The target is a DUF4242 domain-containing protein from a Chloroflexota bacterium.

Target sequence: MPMFLDHHKIVPPPAMVEESRKAIKAGAKSPQGVKGVNGFYSSTESWCLTEAPNAKAVHDYHDAMGIKMGPGDVTEVKSIV

Starting nanobody, numbered sequentially along the chain: QVQLQESGGGLVQAGGSLRLSCAASGSLFRFAIMDWDRQAPGKQRELVATITSNGRTNYADSVKGRFTISRDNAKNTVYLQMNSLKPEDTAVYYCNAKMLLFGGTSKDYWGQGTQVTVSS

Co-folded model of the target and the binder:
């Protein structure tokens, strides 16, 4: 599956970070077919690295969370590791 | 951790109405896709209704126009209003939360179920 990096100007709540860590380590997929690879956050922003069938699945995932993403906020990427 | 508790089930005459509630624990409810599923004896569990965190709904064809799903994020509660009930609606109704999480992932939580029995 293609890999995507997406960017948001929000940070996850602490409770979400812990549950997300567990779900990513378990290899869980979202209903849209998005599989978490890793997540990154600073004091003000966050980034998710995911596998998904296409960029639309990544957008649909965020829409279902109530987070609207712009066209440039999701980028198909390749990982060196 | 999320716990889900269904209520509002019971015995009702055909043509009657019931309102199911599902109370969720935890601070992440507003990020969940909430579903009602049902399972009748000897049948597979089926999706009845779904509602996203931003309020988009979808229904099984067998309940469209009779059932309405809604949510109250301030109360961490999802509802199923069931009108014009039929004996075929007899089942255990389960609340499900698909908790959408950071990093493009999710986790499922299920309630214990509440029995709905529709007599003719």
């Amino acid at each position: 599956m293609p890999m995507f990096l997406d960017h948001h100007k929000i940070v996850p709540p602490p409770a979400m970070v812990e549950e997300s860590r567990k779900a990513i380590k378990a290899g869980a997929k979202s209903p849209q077919g998005v599989k978490g690879v890793n997540g990154f956050y600073s004091s003000t922003e966050s980034w998710c690295l995911t596998e998904a069938p296409n960029a639309k699945a990544v957008h649909d995932y965020h829409d279902a969370m109530g987070i609207k993403m712009g066209p440039g906020d999701v980028t198909e990427v390749k990982s060196i590791v | 951790q999320v716990q889900l508790q269904e209520s509002g089930g019971g015995l009702v005459q055909a043509g009657g109405s019931l309102r199911l509630s599902c109370a969720a624990s935890g601070s992440l409810f507003r990020f969940a896709i909430m579903d009602w599923d049902r399972q009748a004896p000897g049948k597979q569990r089926e999706l009845v209704a779904t509602i996203t965190s931003n309020g988009r709904t979808n229904y099984a064809d067998s309940v469209k126009g009779r059932f309405t799903i809604s949510r109250d994020n301030a109360k961490n509660t999802v509802y199923l209003q069931m009108n014009s009930l039929k004996p075929e609606d007899t089942a255990v109704y389960y609340c499900n939360a698909k908790m959408l999480l950071f990093g493009g992932t999710s986790k499922d939580y299920w309630g214990q179920g509440t029995q709905v029995t529709v007599s003719s």

The structures and binding effects described here, however plausible, are computed rather than measured.

The binder's N54, in CDR2, hydrogen-bonds to the target's D63 backbone. Its T105, in CDR3, rests on target A23 and I24 and hydrogen-bonds with A28 and Y61. Do N to Y at position 54 and T to I at position 105 together strengthen, weaken or preserve binding?

Result: They weaken it, by this prediction, so the starting design remains the running best. The candidate cannot be placed reliably on the target. Losing two polar side chains that bond to target backbone may be the cause.

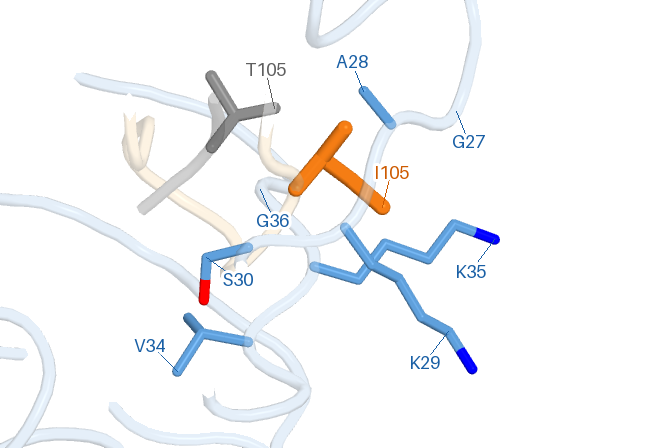
T to I at position 105, overlaid on the earlier pose, with the old side chain gray, the new one orange and target residues including A28, K29 and S30 blue. Each close-up shows one of several predicted models, with close polar atoms joined by dashes; some don't hold up in repeat predictions, and the text doesn't count them.

Binder L28, in CDR1, lies against target A15 and M16, while G104, in CDR3, shares a backbone hydrogen bond with target G36. Would a candidate with L to V at position 28 and G to Y at position 104 bind better or worse than the running best?

Result: Worse; predicted binding drops, and no trustworthy pose emerges. A ring may crowd the place where glycine approaches the target, though either mutation could be responsible.

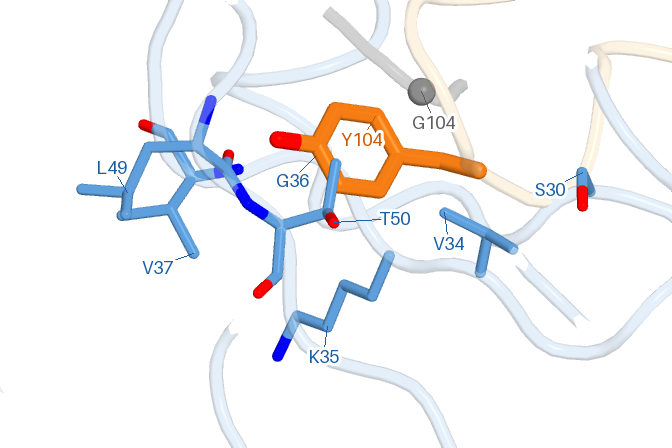
G to Y at position 104, overlaid on the earlier pose near target V34, K35 and G36.

Binder L100 sits against target Y61, A64 and M65. Is L to V at position 100 likely to hurt when paired with G to W at position 104, beside target G36?

Result: Yes, it is predicted to hurt. The binding geometry is uncertain, but valine has less reach than leucine, and tryptophan may need more room than there is.

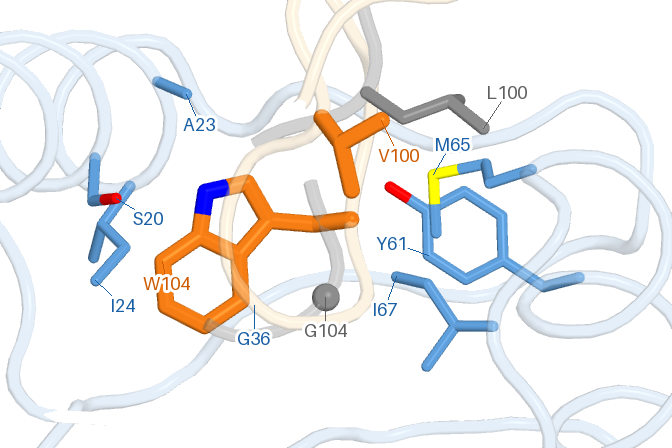
G to W at position 104 and L to V at position 100, with target G36, Y61 and M65.

What does L to M at position 100 do alone, replacing that same leucine against target Y61, A64 and M65?

Result: It leaves predicted binding about the same and is not kept. Methionine meets target Y61, H62, M65 and I67. The pose shifts, gaining contacts with target I10 and P13 but losing those with A64, so gains and losses may cancel.

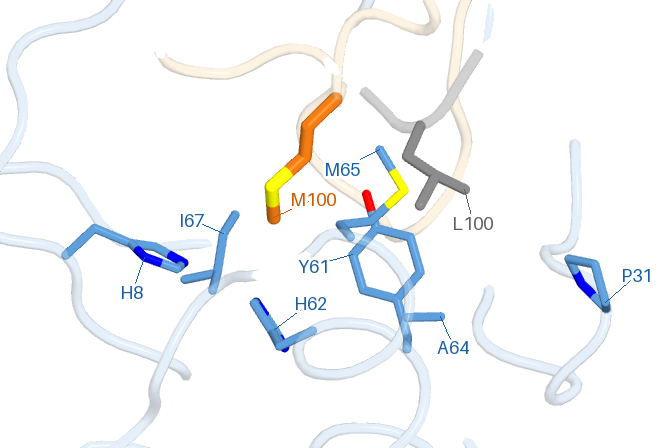
L to M at position 100, with target Y61, H62, M65 and I67.

Binder L28 touches target A15 and M16, F31 touches target M16 and M65, and S53 hydrogen-bonds to the target backbone from A64 to G66. Any benefit from L to E at position 28, F to L at position 31 and S to R at position 53?

Result: None; the set is a predicted liability. Without a dependable pose, we can only suspect that new charges suit these largely nonpolar patches poorly.

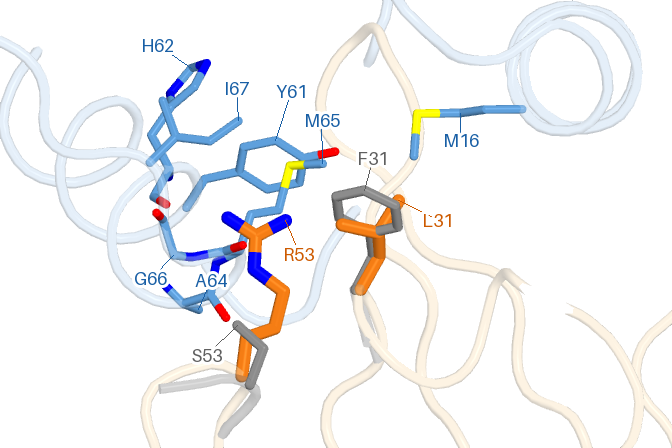
S to R at position 53 and F to L at position 31, overlaid on the earlier pose near target M16, A64 and M65.

Binder T52 grazes target A64, K98 leans on target P31, and L100 covers target Y61, A64 and M65. Would T to G at position 52, K to R at position 98 and L to N at position 100 make the nanobody bind any differently?

Result: Yes, more weakly in the prediction, with its placement unresolved. Polar asparagine on a hydrophobic patch is one possible cause among the three.

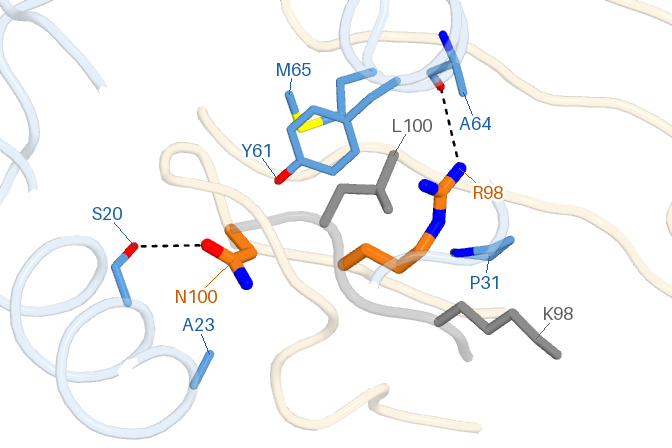
L to N at position 100 and K to R at position 98, with target P31, Y61 and M65.

Binder F102 reaches among target P12, M16, G39, F40, Y41, S46 and C48, and its backbone bonds to S20. What is your estimate for F to L at position 102: stronger, weaker or unchanged?

Result: Weaker, as computed. No reliable pose is found, though a smaller side chain may fill this pocket less well in the starting design.

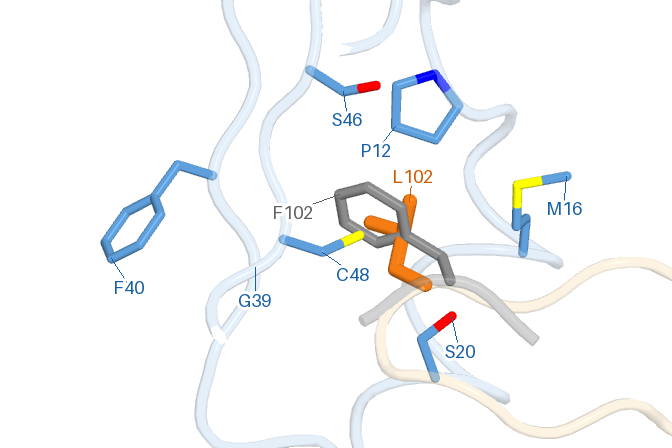
F to L at position 102, with target P12, M16, F40 and C48.

Binder M99, in CDR3, has no consistent contact with the target. Suppose you order M to Q at position 99: should you expect better or worse binding?

Result: Better; predicted binding improves, and this becomes the running best. Glutamine makes no consistent contact either. Elsewhere, binder N54 gains a hydrogen bond to target D63, while binder S53 loses bonds to target A64 and G66. These contacts do not readily explain the gain.

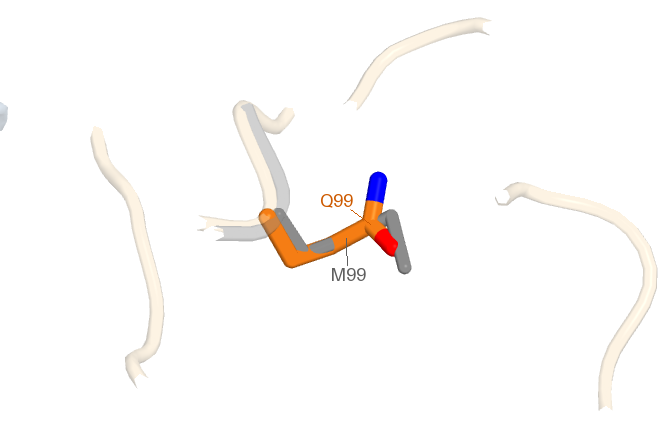
M to Q at position 99, with no target residue near enough to draw.

Binder I33 touches target A64, S53 bonds to the backbone of target A64 and M65, and F102 occupies the pocket by target P12 and C48. Are I to V at position 33, S to I at position 53 and F to L at position 102 likely to hurt?

Result: No, they are predicted to help, and all three are carried forward. In a shifted pose, binder V33 meets target M65, and I53 covers target M65 and I67 with a backbone bond to M65. Binder L102 retains target P12, M16, S20 and C48. Better hydrophobic contact around M65 may contribute. Since leucine at 102 fared worse alone, its effect seems to depend on the other residues.

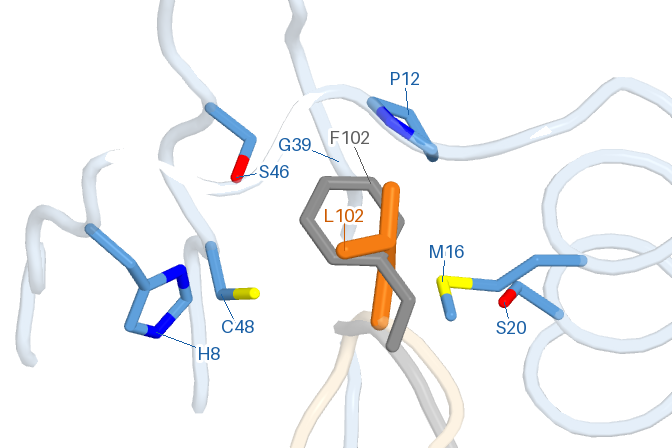
F to L at position 102, with target P12, M16, S20 and C48.

Binder G104 now only brushes target S30, V34, T50 and Y61. What does G to P at position 104 do to binding?

Result: It impairs predicted binding. Proline presses on target V34, K35 and G36, but neighbouring binder G103 loses its backbone hydrogen bond with G36. The rigid ring probably disturbs the turn that presents this bond.

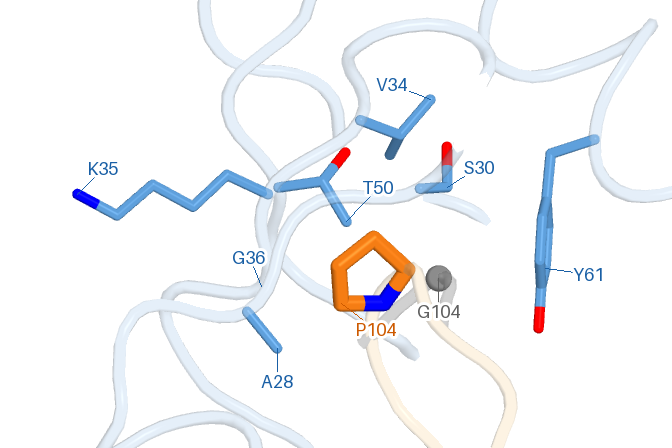
G to P at position 104, with target V34, K35 and G36.

Binder L102 nestles among target P12, M16, S20 and C48. Any binding benefit from L to Y at position 102?

Result: None; it is computed to be a liability. Tyrosine adds hydrogen bonds to target S46 and the I10 backbone, but these may not repay the cost of taking its hydroxyl out of water.

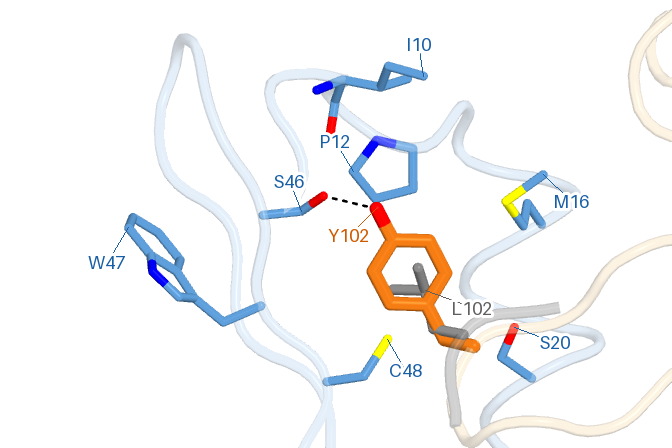
L to Y at position 102, with target I10, P12, S46 and C48.

Binder F31 lies on target I10, P13 and M16, L102 sits in its pocket, and Y109 just reaches target E19. Would F to N at position 31, L to K at position 102 and Y to R at position 109 change binding?

Result: Yes, it is predicted to be far weaker. Binder R109 forms a salt bridge with target E19, but N31 keeps only target M16. Binder K102 bonds to target S46 amid mostly nonpolar neighbours. Burying a charge and losing the ring at 31 plausibly outweigh the new bridge.

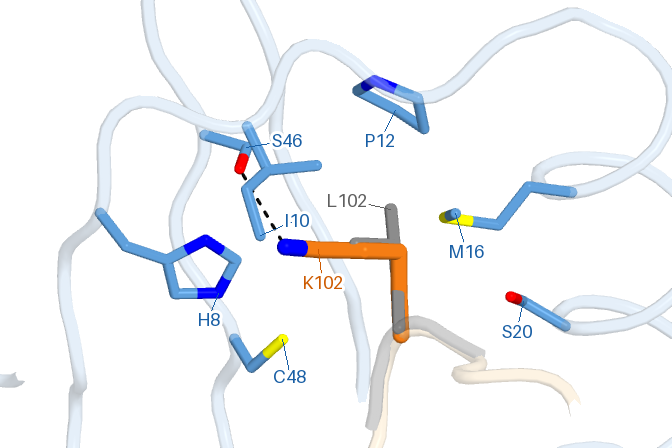
L to K at position 102, with target P12, M16, S46 and C48.

Take that same binder F31, against target I10, P13 and M16. Does F to Y at position 31 strengthen, weaken or preserve binding?

Result: It roughly preserves it, by this estimate, and phenylalanine stays. Tyrosine holds target I10 and M16 while losing P13, suggesting that either ring serves this surface.

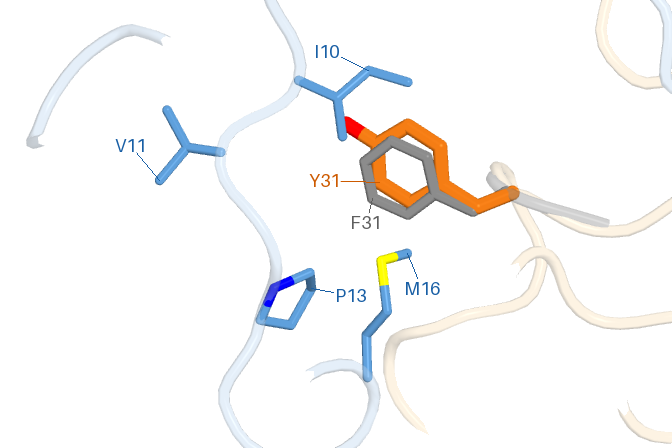
F to Y at position 31, with target I10, P13 and M16.

Binder I53 contacts target M65 and I67 and bonds to the M65 backbone, while Q99 skims target M16 and M65. Would you expect I to S at position 53 with Q to M at position 99 to bind better or worse than the running best?

Result: Far worse; modelled binding drops sharply. Both restored residues merely graze target M65, and the backbone bond is gone. This points toward a role for isoleucine's nonpolar bulk, although the candidate also undoes the helpful mutation at 99.

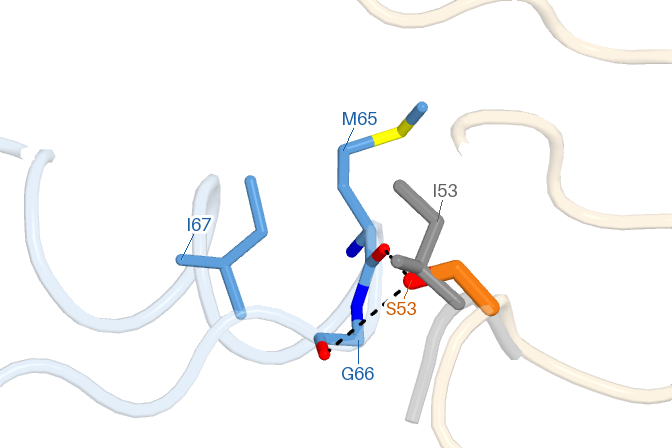
I to S at position 53, with target M65, G66 and I67.

Binder L28 now rests on target P13 and A15, and G104 lightly touches the surface around target V34 and Y61. Are L to M at position 28 and G to R at position 104 likely to hurt?

Result: Yes, they are expected to hurt. Methionine adds target M16, and arginine forms a salt bridge with target D6, hydrogen-bonds to H8 and H62, and lies against V34, C48, T50 and Y61. These added contacts do not explain the loss, though confining a large charged group may be costly.

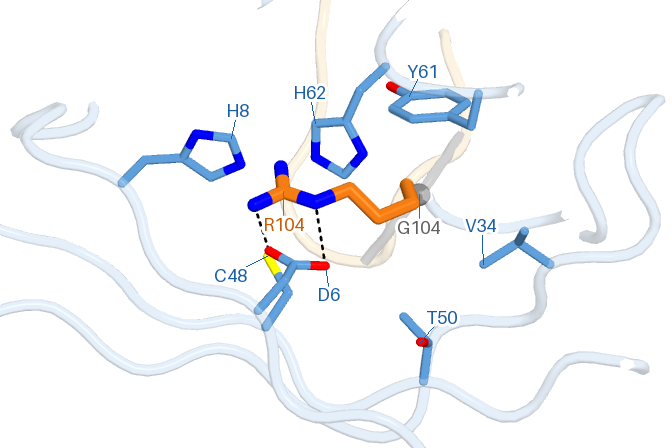
G to R at position 104, with target D6, H8, Y61 and H62.

Binder L101 lies along a target helix at E19 and S20. What does L to P at position 101 do?

Result: It greatly impairs predicted binding, leaving no credible pose. Proline removes both leucine's reach and a backbone hydrogen-bond donor, and may bend CDR3 out of shape.

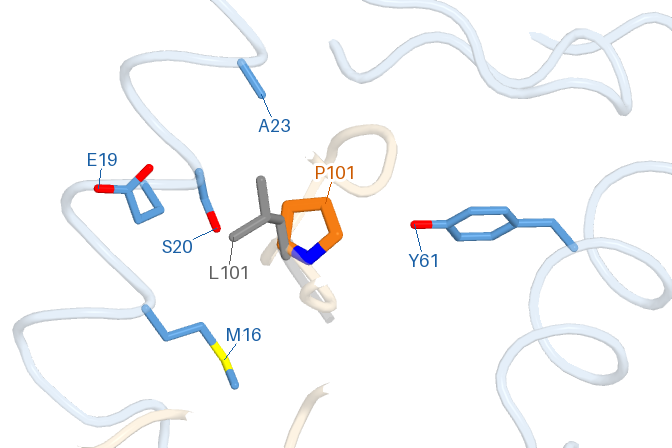
L to P at position 101, with target E19, S20 and Y61.

Binder S27 brushes target P13, G103 pairs with the target's G36 backbone, and K107 lies against target E19 in a salt bridge. Any benefit from S to D at position 27, G to D at position 103 and K to R at position 107?

Result: None; predicted binding suffers. Binder D27 has no stable contact, and R107 keeps the bridge. Binder D103 keeps the backbone bond but sits against target I24, while L102 loses its packing against target S20. A carboxylate beside nonpolar I24 is a plausible, unproven cause.

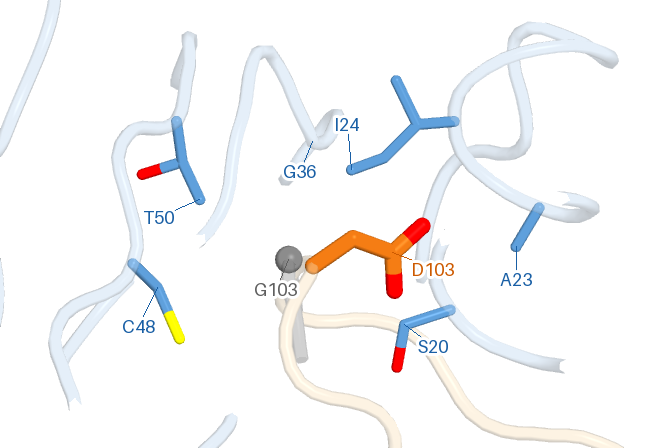
G to D at position 103, with target S20, I24 and G36.

Binder A32 makes no lasting target contact, and L100 now rests on target Y61, M65 and I67. Would A to S at position 32 with L to M at position 100 bind any differently from the running best?

Result: Yes, more strongly, as predicted, and both are kept. Serine still makes no lasting contact, methionine has leucine's partners, and binder T105 gains contact with target S30. Flexible methionine may suit the shifted pose, but it was neutral alone earlier, so serine could also matter.

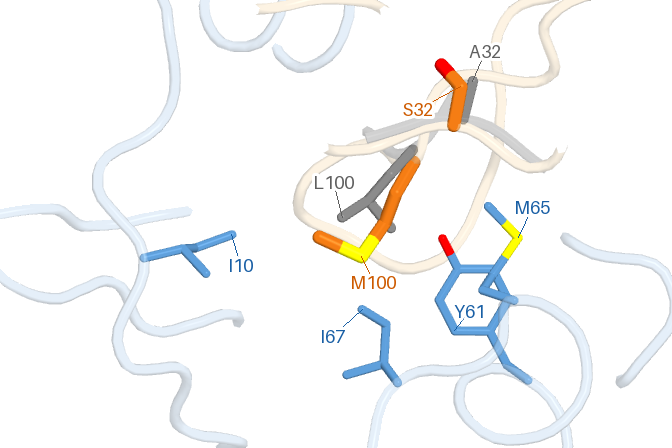
L to M at position 100 and A to S at position 32, with target Y61, M65 and I67.

Binder G104 makes only glancing contact with target S30, V34 and Y61. Does G to A at position 104 strengthen, weaken or preserve binding?

Result: It weakens it, by this estimate. The methyl group meets target V34 and Y61, but binder T105 loses contact with target K29 and S30. Even a small side chain appears to unsettle this turn.

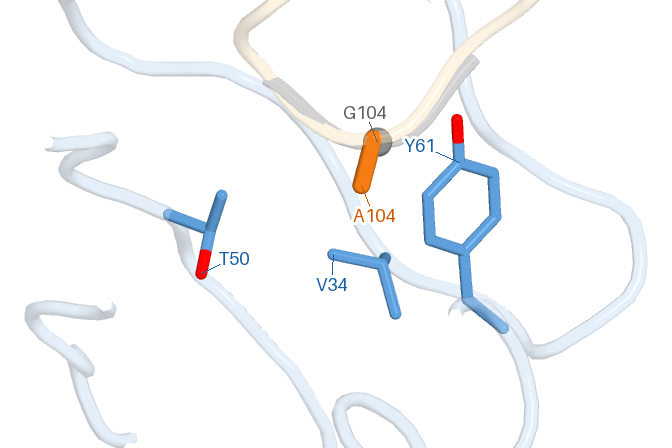
G to A at position 104, with target V34, T50 and Y61.

The best design overall carries S32, V33, I53, Q99, M100 and L102. It is predicted to bind far better than the starting nanobody, with a confidently modelled interface.

Final sequence: QVQLQESGGGLVQAGGSLRLSCAASGSLFRFSVMDWDRQAPGKQRELVATITINGRTNYADSVKGRFTISRDNAKNTVYLQMNSLKPEDTAVYYCNAKQMLLGGTSKDYWGQGTQVTVSS

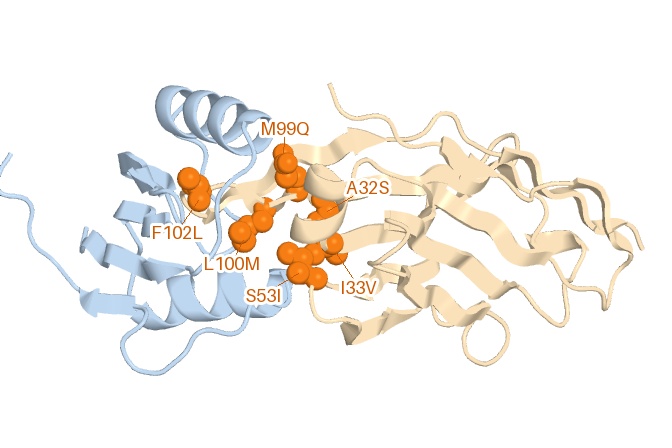
The whole final complex, with the target pale blue, the binder pale orange and side chains that differ from the start as orange spheres.

So what does this target want from a binder? The predictions favor hydrophobic side chains in CDR3: methionine or leucine at 100 against target Y61, M65 and I67, leucine at 101 along target E19 and S20, and a nonpolar residue at 102 by target P12 and C48. Leucine serves at 102 in the company of V33, I53 and Q99. Binder V33 and I53 cover target M65, and an aromatic ring at 31 suits target I10 and M16. Glutamine is favored at 99, where it finally touches target M16, though the reason is unclear.

Polar contacts surround this core, linking binder G103 to target G36, T105 to target Y61, N54 to target G66 and R56 to target D63. The predictions favor keeping glycine at 104, since every candidate replacing it fares worse, and avoiding proline at 101 and tyrosine at 102. Less certainly, because those mutations come in groups, they disfavor charges against nonpolar patches. Extra contacts alone do not promise better predicted binding, especially when they cost a neighbouring residue its hold.